The target is 2-amino-4-hydroxy-6-hydroxymethyldihydropteridine pyrophosphokinase from a Planctomycetota bacterium.

Target sequence: MPSAPQLGWEPCVGETSAVRRPPSDVRRHSRYAIGVGSNRGDRAGTIALARSLLEADGACRVVAASQVRETTPVGGPGGQDAYLNGVWLVETDLGPHQLLHRLQTIESALGRVRTMRWGARTLDLDVLLCEDGQVVSSAVLDVPHPRLHGRAFVLDGLAEVAPHWRHPVIGRSVAELHRDLCG

Starting binder, a 64-residue minibinder: QSRAERAQRRFDEALAELRRRLRAAREEYSEFDEDGYSYPFTREMIELIQELVSLRAEIERAAQ

Predicted starting complex, target first:
């Protein structure tokens, strides 16, 4: 019976080595662009607290942040809630799924506290793009985000903080994508 | 001390305590991050987060 693949990702371990069980928290040290949105309650305060939570344990650091801008669906009568949207660049050793899980935990914690009405969401945190061109396609995560190049508010924020980052699938820079959609 | 100043002080204290707990959780659970896990927020952490949200609302109200 052939053995498992032996490409060496998990070296054959000696008896004293913890290679099979080392902390795998040493990931690629990377920067990720994170889309941030809030459309209910104290939107700016929710975004600020989300950033504090993300940085609180030292695993992530926001190294740049776009302006936070109000965005509104057209034709929303009766005071439809507008989003505040922005983009963070986050430096971290977390892998992309670890980062996603952290973002979802923060969304849940802040959204759950504010669930006074059925179906309400107070915070959206999305992984948009990785600086080093990492492509992730799994059941729960796509990096780059599949809709980033078609959304003006996303490209506005991205172009402000990361105009030279490249979309690894489309093969264009953020600045070029921004011009294609908005220019 | 104004109401807002008291609320802000408690906010800062709660945030500092939350940071301590999150850092401790990260150290304890670092071995489990390999498969896309992040450590869960404990009940105590969630309670601190809820307090932070409430205090922020109080600070805003008191500042009006």
């Amino acid at each position: 019976m052939p053995s498992a693949p032996q490409l060496g990702w998990e070296p054959c371990v000696g008896e004293t080595s913890a290679v099979r069980r080392p902390p795998s928290d040493v990931r690629r040290h990377s920067r990720y662009a994170i889309g941030v949105g809030s459309n209910r309650g104290d939107r700016a305060g929710t975004i600020a607290l989300a950033r504090s939570l993300l940085e609180a344990d030292g695993a992530c650091r926001v190294v740049a942040a776009s302006q936070v801008r109000e965005t509104t669906p057209v034709g929303g009568p009766g005071g439809q809630d507008a989003y505040l949207n922005g983009v963070w660049l986050v430096e971290t050793d977390l892998g992309p799924h670890q980062l996603l899980h952290r973002l979802q935990t923060i969304e849940s914690a802040l959204g759950r506290v504010r669930t006074m009405r059925w179906g309400a969401r107070t915070l959206d945190l999305d992984v948009l793009l990785c600086e080093d061109g990492q492509v992730v396609s799994s059941a729960v995560l796509d990096v780059p985000h599949p809709r980033l190049h078609g959304r003006a508010f996303v490209l506005d924020g991205l172009a402000e903080v990361a105009p030279h980052w490249r979309h690894p699938v489309i093969g264009r820079s953020v600045a070029e994508l921004h011009r294609d959609l908005c220019g | 001390q104004s109401r807002a100043e008291r609320a802000q002080r408690r906010f800062d204290e709660a945030l500092a305590e939350l940071r301590r707990r999150l850092r401790a959780a990260r150290e304890e659970y670092s071995e489990f991050d390999e498969d896309g896990y992040s450590y869960p927020f404990t009940r105590e952490m969630i309670e601190l987060i809820q307090e932070l949200v409430s205090l922020r609302a109080e600070i805003e109200r008191a500042a009006q």

Every structure and every binding outcome described here was computed by a structure prediction model; none was measured.

## Candidate 1: Leu52Asn

Is the starting design, our first template, a worse binder after Leu52Asn than before it? Yes, by a large margin, according to the prediction. Leu52 sits on the binder's second helix and packs against Leu49 of the target. With Asn there, the model no longer settles on a pose it trusts, so there are no new contacts to read. A likely reason is polarity: Asn offers a polar side chain where the target presents a greasy one. The template stays as it is.

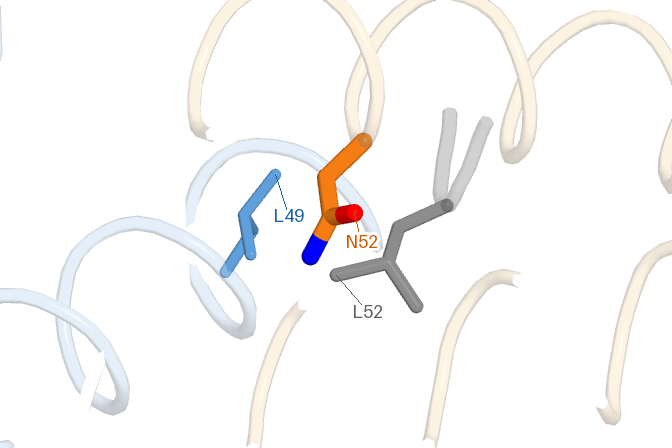
Leu52Asn beside the target's Leu49, with the old side chain in gray, the new one in orange and the target in blue. Here and below, any dashes link polar atoms that lie close in one sampled model; the text counts only contacts that most of the models share.

## Candidate 2: Arg19Leu with Val53Ile

What is the likely effect of making Arg19Leu and Val53Ile together? Likely a large loss in binding, the model predicts. In the template, Arg19 on the first helix lies against the target's Ala56, while Val53 on the second helix packs on the target's Val113. With both mutations in place, no reliable pose emerges. Which one does the damage? We can't tell, because the two arrive together and the contacts offer no clue. The template is unchanged.

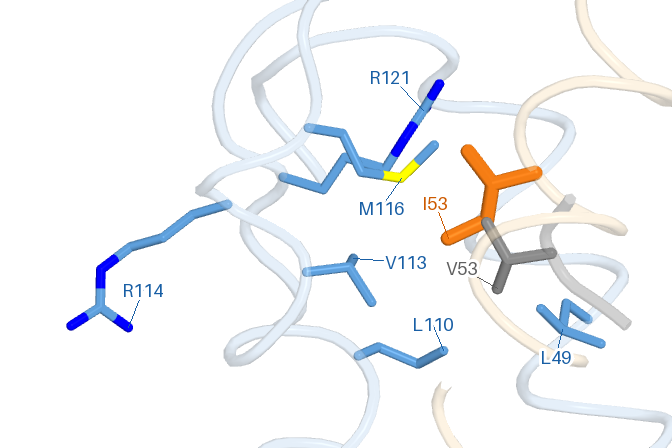
Val53Ile on the binder's second helix, near the target's Val113, Leu110 and Leu49.

## Candidate 3: Ile49Val

Imagine a binder that differs from the template only by Ile49Val. How would its affinity compare? Higher, by prediction. Ile49, on the second helix, packs on the target's Leu53. Val49 keeps that contact and adds Ala109 and Leu110, as the whole pose shifts slightly or more; the contacts don't say how far. Val is one carbon smaller than Ile and just as hydrophobic, so perhaps the smaller side chain lets the helix settle better among these nonpolar neighbors. This candidate becomes the new template.

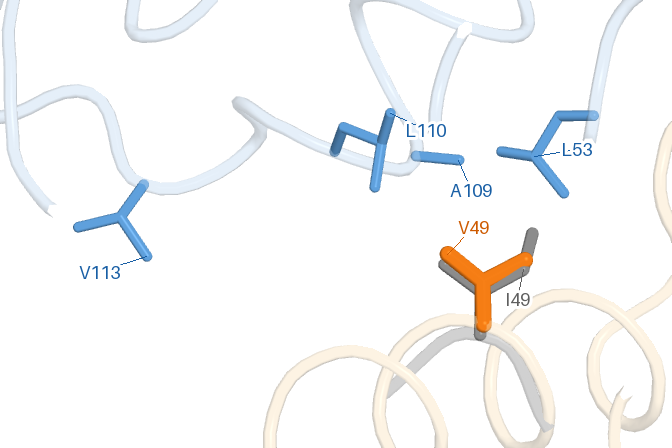
Ile49Val facing the target's Leu53, Ala109, Leu110 and Val113.

## Candidate 4: Arg19Lys with Arg56Ile

Suppose you need a short answer for a report: what should we expect Arg19Lys and Arg56Ile to do to binding, now that Val49 is in the template? They are expected to diminish it. Lys19 still packs on the target's Ala56, as Arg19 did. At position 56, on the second helix, the template's Arg forms a salt bridge with the target's Asp42 and packs on Gly45. Ile56 touches Asp42, Gly45 and Leu49, but has no charge with which to answer Asp42. The pose also shifts, and Val49 loses Leu53. Losing the salt bridge may matter, but the paired mutations can't be separated. The template stands.

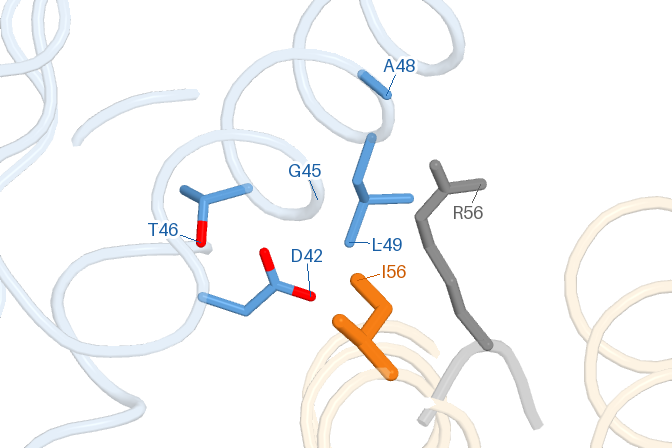
Arg56Ile beside the target's Asp42, Gly45 and Leu49.

## Candidate 5: Arg56Asn

Is the template a worse binder after Arg56Asn alone? Yes, and the predicted drop is large. Arg56 had its salt bridge to the target's Asp42 and its packing on Gly45; with Asn56, the model finds no pose it can stand behind. Asn is polar, but it is shorter than Arg and uncharged, so it can't replace the salt bridge. That is a plausible reason for the loss. We keep Arg56 and the same template.

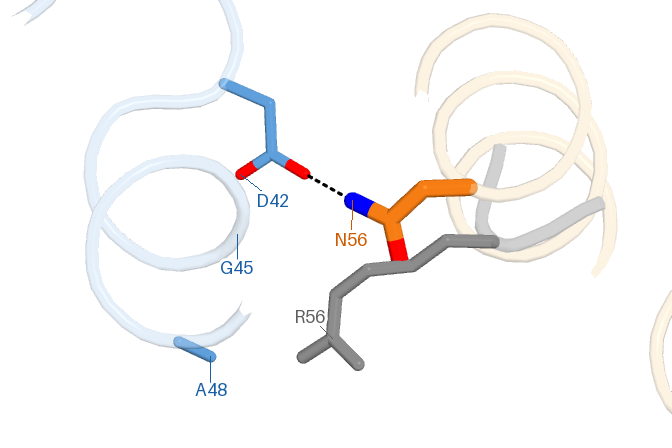
Arg56Asn near the target's Asp42, Gly45 and Ala48.

## Candidate 6: Val49Ile with Arg56Ile

What is the likely effect of Val49Ile combined with Arg56Ile? Likely a large loss in binding, in the model's estimate. Ile49 still packs on the target's Leu53 and Ala109, but no longer on Leu110. Ile56 again gives up the salt bridge to Asp42, while touching Asp42, Gly45 and Leu49. The pose shifts, and in the binder's loop Ser38 loses its backbone hydrogen bond to the target's His101 and its contacts with Arg102. The missing charge at position 56 may contribute, though the pair leaves the blame shared. The template holds.

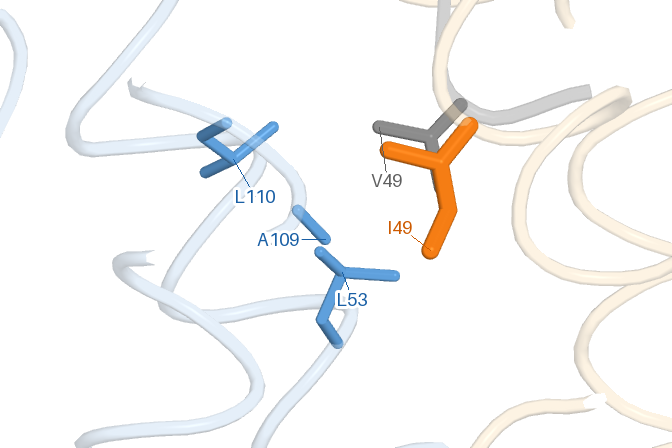
Val49Ile against the target's Leu53, Ala109 and Leu110.

## Candidate 7: Arg23Glu

Imagine a version that differs from the template only by Arg23Glu. How would its affinity compare? Much lower, by prediction. Arg23 is on the first helix and packs on the target's Asp57. Glu23 leaves the model without a confident pose. The chemistry suggests why: the mutation takes a positive charge away from beside an acidic residue and puts a negative one in its place. The template is not replaced.

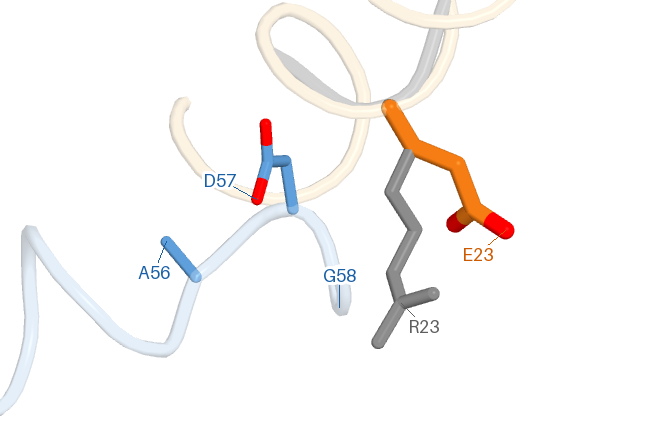
Arg23Glu, laid onto the earlier design's pose, beside the target's Asp57, Ala56 and Gly58.

## Candidate 8: Phe41Leu

In brief, what is the expected effect of Phe41Leu on binding? It is expected to diminish binding greatly. Phe41, in the binder's loop, packs on the target's Thr105 and Ala109. Leu41 ends up somewhere else entirely, against the target's Leu7, Gly8 and Trp9, in a shifted pose. Ser38 loses its hydrogen bonds to His101 and Arg102 along the way. Leu is also hydrophobic, so greasiness alone isn't enough here; perhaps the larger aromatic ring is needed to hold this spot. The template keeps Phe41.

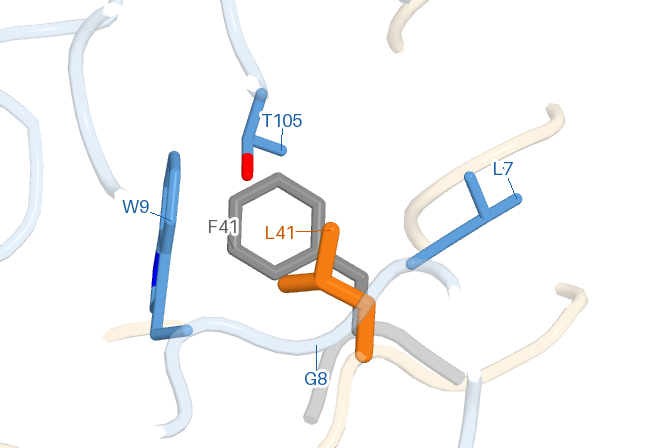
Phe41Leu, with the old binder laid onto the new pose, near the target's Thr105, Leu7, Gly8 and Trp9.

## Candidate 9: Leu52Ile

Asn failed to suit position 52, but what about a closer relative? Is the template a worse binder after Leu52Ile? Yes, again by a large predicted margin. Ile52 still packs on the target's Leu49, just as Leu52 does. Arg56 even gains a hydrogen bond to the backbone of Gly45, while Val49 loses Leu53 as the pose shifts. Ile has the same size and greasiness as Leu but a different shape, which may be what matters. The contacts alone don't account for so large a drop. The template remains.

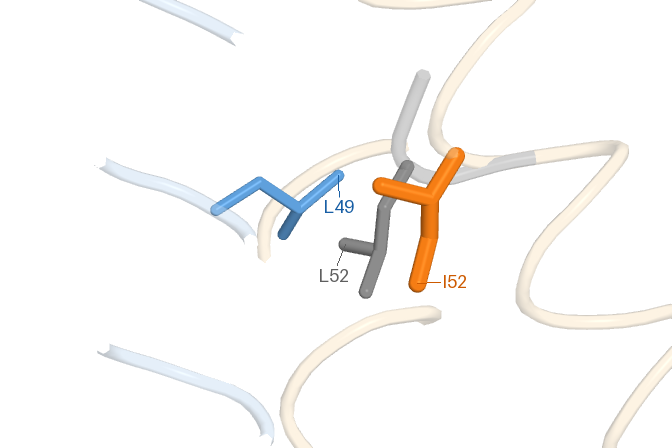
Leu52Ile beside the target's Leu49.

## Candidate 10: Arg19Lys with Val49Ile

What is the likely effect of Arg19Lys and Val49Ile together? Likely a loss in binding, the model suggests. Lys19 keeps the packing on the target's Ala56. Ile49 holds on to Leu53 and reaches Val113, but loses Ala109 and Leu110. The pose shifts, and the binder's Tyr37 now packs on the target's Arg21. The bulkier Ile may again fit less well than Val, but Lys19 came with it, so the loss can't be assigned to either one. The template carries on with Arg19 and Val49.

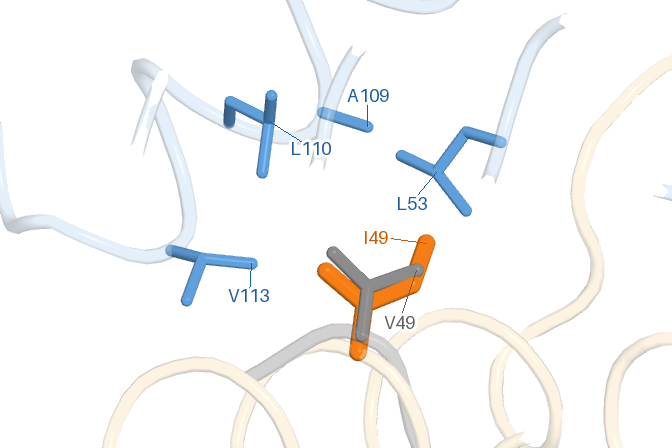
Val49Ile, with the old binder laid onto the new pose, near the target's Leu53, Ala109, Leu110 and Val113.

## Candidate 11: Arg23Phe

Imagine the template changed only by Arg23Phe: a large side chain, but an uncharged one. How would its affinity compare? Much lower, by prediction. The Arg23 contact with the target's Asp57 is gone, and no trustworthy pose replaces it. Put this beside Arg23Glu. One variant is negative and the other neutral, yet both lose badly; what they share is the missing positive charge next to Asp57, which is a reasonable inference for the cause. Arg23 stays in the template.

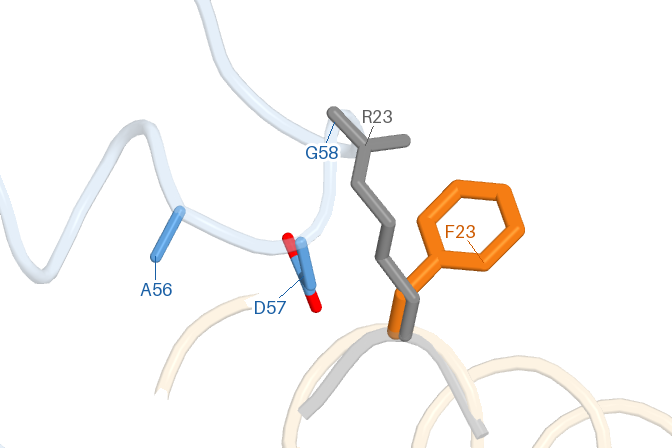
Arg23Phe, laid onto the earlier design's pose, beside the target's Asp57, Ala56 and Gly58.

## Candidate 12: Gly36Pro

Does a residue with hardly any contact matter? A short answer, then, on Gly36Pro: it is expected to diminish binding greatly. Gly36, in the loop, only grazes the target's His97, Gln98 and His101, and Pro36 only grazes Gln98. The larger change is nearby, where Ser38 loses its backbone hydrogen bond to His101 and its contacts with Arg102. Pro is bulkier and more rigid than Gly, so it may disturb the loop that positions Ser38. The template keeps Gly36.

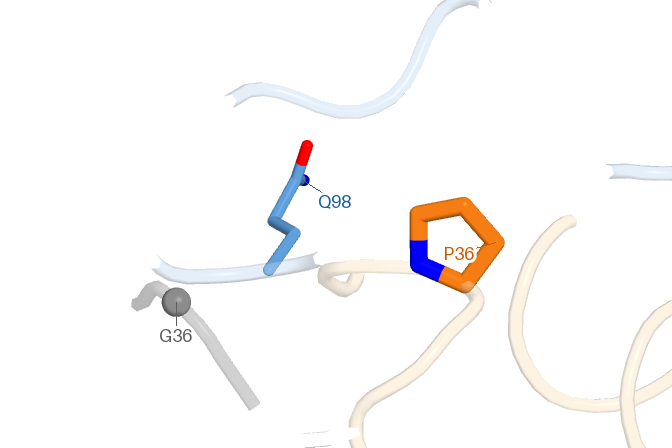
Gly36Pro, with the old binder laid onto the new pose, near the target's Gln98.

## Candidate 13: Tyr37Ser with Ser38Tyr

These two mutations swap neighboring loop residues. Is the template a worse binder after Tyr37Ser and Ser38Tyr? No, it is predicted to bind better. Ser37 still packs on the target's His101, as Tyr37 did. Tyr38 keeps Ser38's backbone hydrogen bond to His101 and its packing on His101 and Arg102, gives up the hydrogen bond to Arg102, and adds a hydrogen bond to Asp57 and packing on Leu94 and Gln98. Nearby, Arg26 gains a hydrogen bond to the backbone of Gly58. A large aromatic side chain with a hydroxyl can both pack and hydrogen-bond, which may explain the gain, though the two mutations were made together. This is the new template.

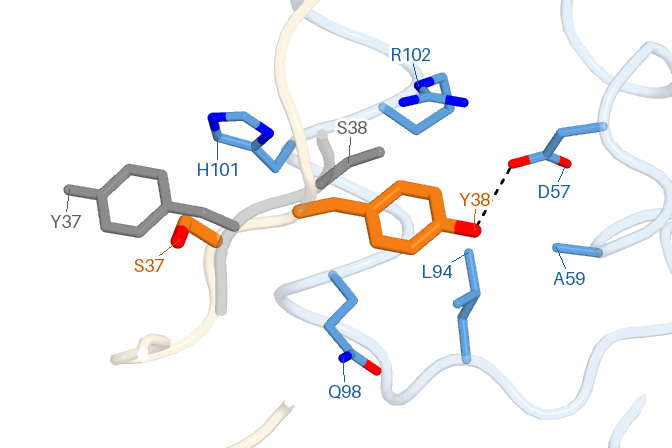
Tyr37Ser and Ser38Tyr among the target's Asp57, Leu94, Gln98, His101 and Arg102.

## Candidate 14: Tyr38His with Phe41Ala

What is the likely effect of Tyr38His and Phe41Ala on this new template? Likely a large loss in binding, by the model's reckoning. Tyr38 brings the contacts just described, and Phe41 packs on the target's Arg102, Thr105 and Ala109. With both replaced, no convincing pose remains. Both new side chains are smaller, and Ala has no ring at all, so lost packing is a fair guess; how the blame divides is unknown. The template is kept.

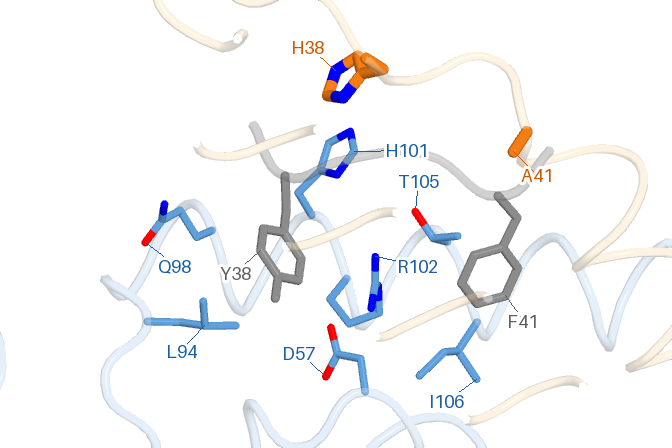
Tyr38His and Phe41Ala, laid onto the earlier design's pose, near the target's Asp57, His101, Arg102 and Thr105.

## Candidate 15: Arg26Lys

Imagine the template with only Arg26Lys, so that the positive charge is retained. How would its affinity compare? Much lower, by prediction. On the first helix, Arg26 hydrogen-bonds to the backbone of the target's Asp57 and Gly58 and packs on Asp57 and Ala59. Lys26 keeps only the Asp57 contacts. The pose shifts too, and Tyr38 loses its hydrogen bond to Asp57 and its packing on Leu94. Charge alone evidently doesn't satisfy the model here; Arg's larger side chain, with more hydrogen-bonding groups, probably does more. Arg26 remains in the template.

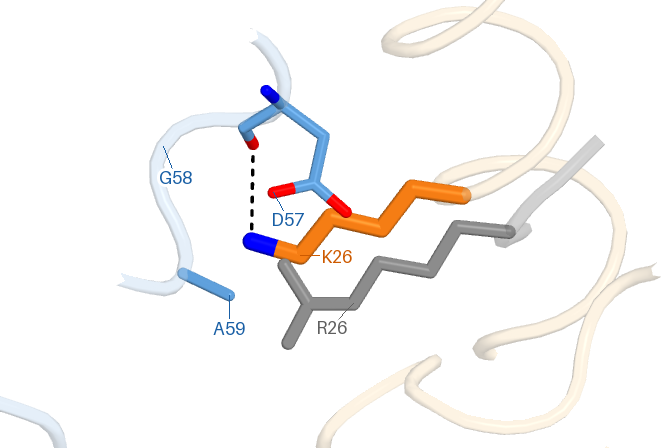
Arg26Lys beside the target's Asp57, Gly58 and Ala59.

## Candidate 16: Tyr38Leu

And if position 38 is simply hydrophobic? The expected effect of Tyr38Leu is to diminish binding. Leu38 still packs on the target's Gln98 and His101, but loses the hydrogen bonds to Asp57 and His101 and the packing on Leu94 and Arg102. Arg26 also loses its hydrogen bond to Gly58. Leu has neither ring nor hydroxyl, which plausibly explains the loss. The template stays.

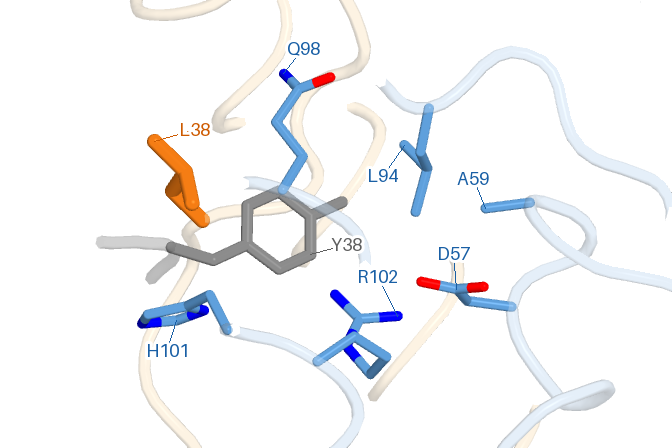
Tyr38Leu among the target's Asp57, Leu94, Gln98, His101 and Arg102.

## What does this target want from a binder?

The best design overall is the template from candidate 13, carrying Ile49Val, Tyr37Ser and Ser38Tyr. It is predicted to bind far better than the starting design.

Final binder sequence: QSRAERAQRRFDEALAELRRRLRAAREEYSEFDEDGSYYPFTREMIELVQELVSLRAEIERAAQ

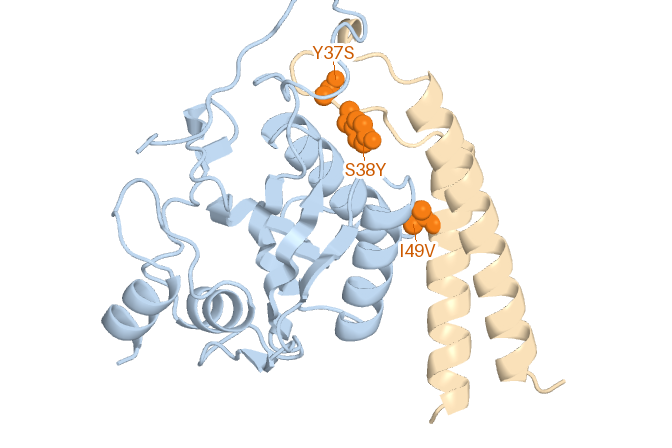
The whole final complex, with the target in pale blue, the binder in pale orange and the side chains that differ from the start as orange spheres.

So which positions carry the interface? On the first helix, the predictions favor Arg at 23 and 26, facing the target's Asp57 and its neighbors. At 23, both an acidic and an aromatic replacement lose heavily; at 26, even Lys does.

On the second helix, they favor Leu at 52, against the target's Leu49, over both Asn and Ile. At 49 they favor Val over the bulkier Ile near Leu53, most clearly in the single mutation. At 56 they favor Arg, near Asp42 and Gly45: Asn alone loses heavily, and Ile loses in both pairs that contain it.

In the loop, they favor Tyr at 38, where Leu gives up hydrogen bonds and packing, and Phe at 41, near Thr105 and Ala109, where Leu does badly. His38 and Ala41 were only tried together, so their separate costs are unknown. Gly36 is best left alone, despite its slight contacts.

What remains open? Lys19 keeps its contact with Ala56 but was only tried in losing pairs, and Leu19 and Ile53 only with each other. The predictions therefore favor avoiding lost positive charge near Asp57, polar side chains against Leu49, and a stiffened loop, while leaving positions 19 and 53 unsettled.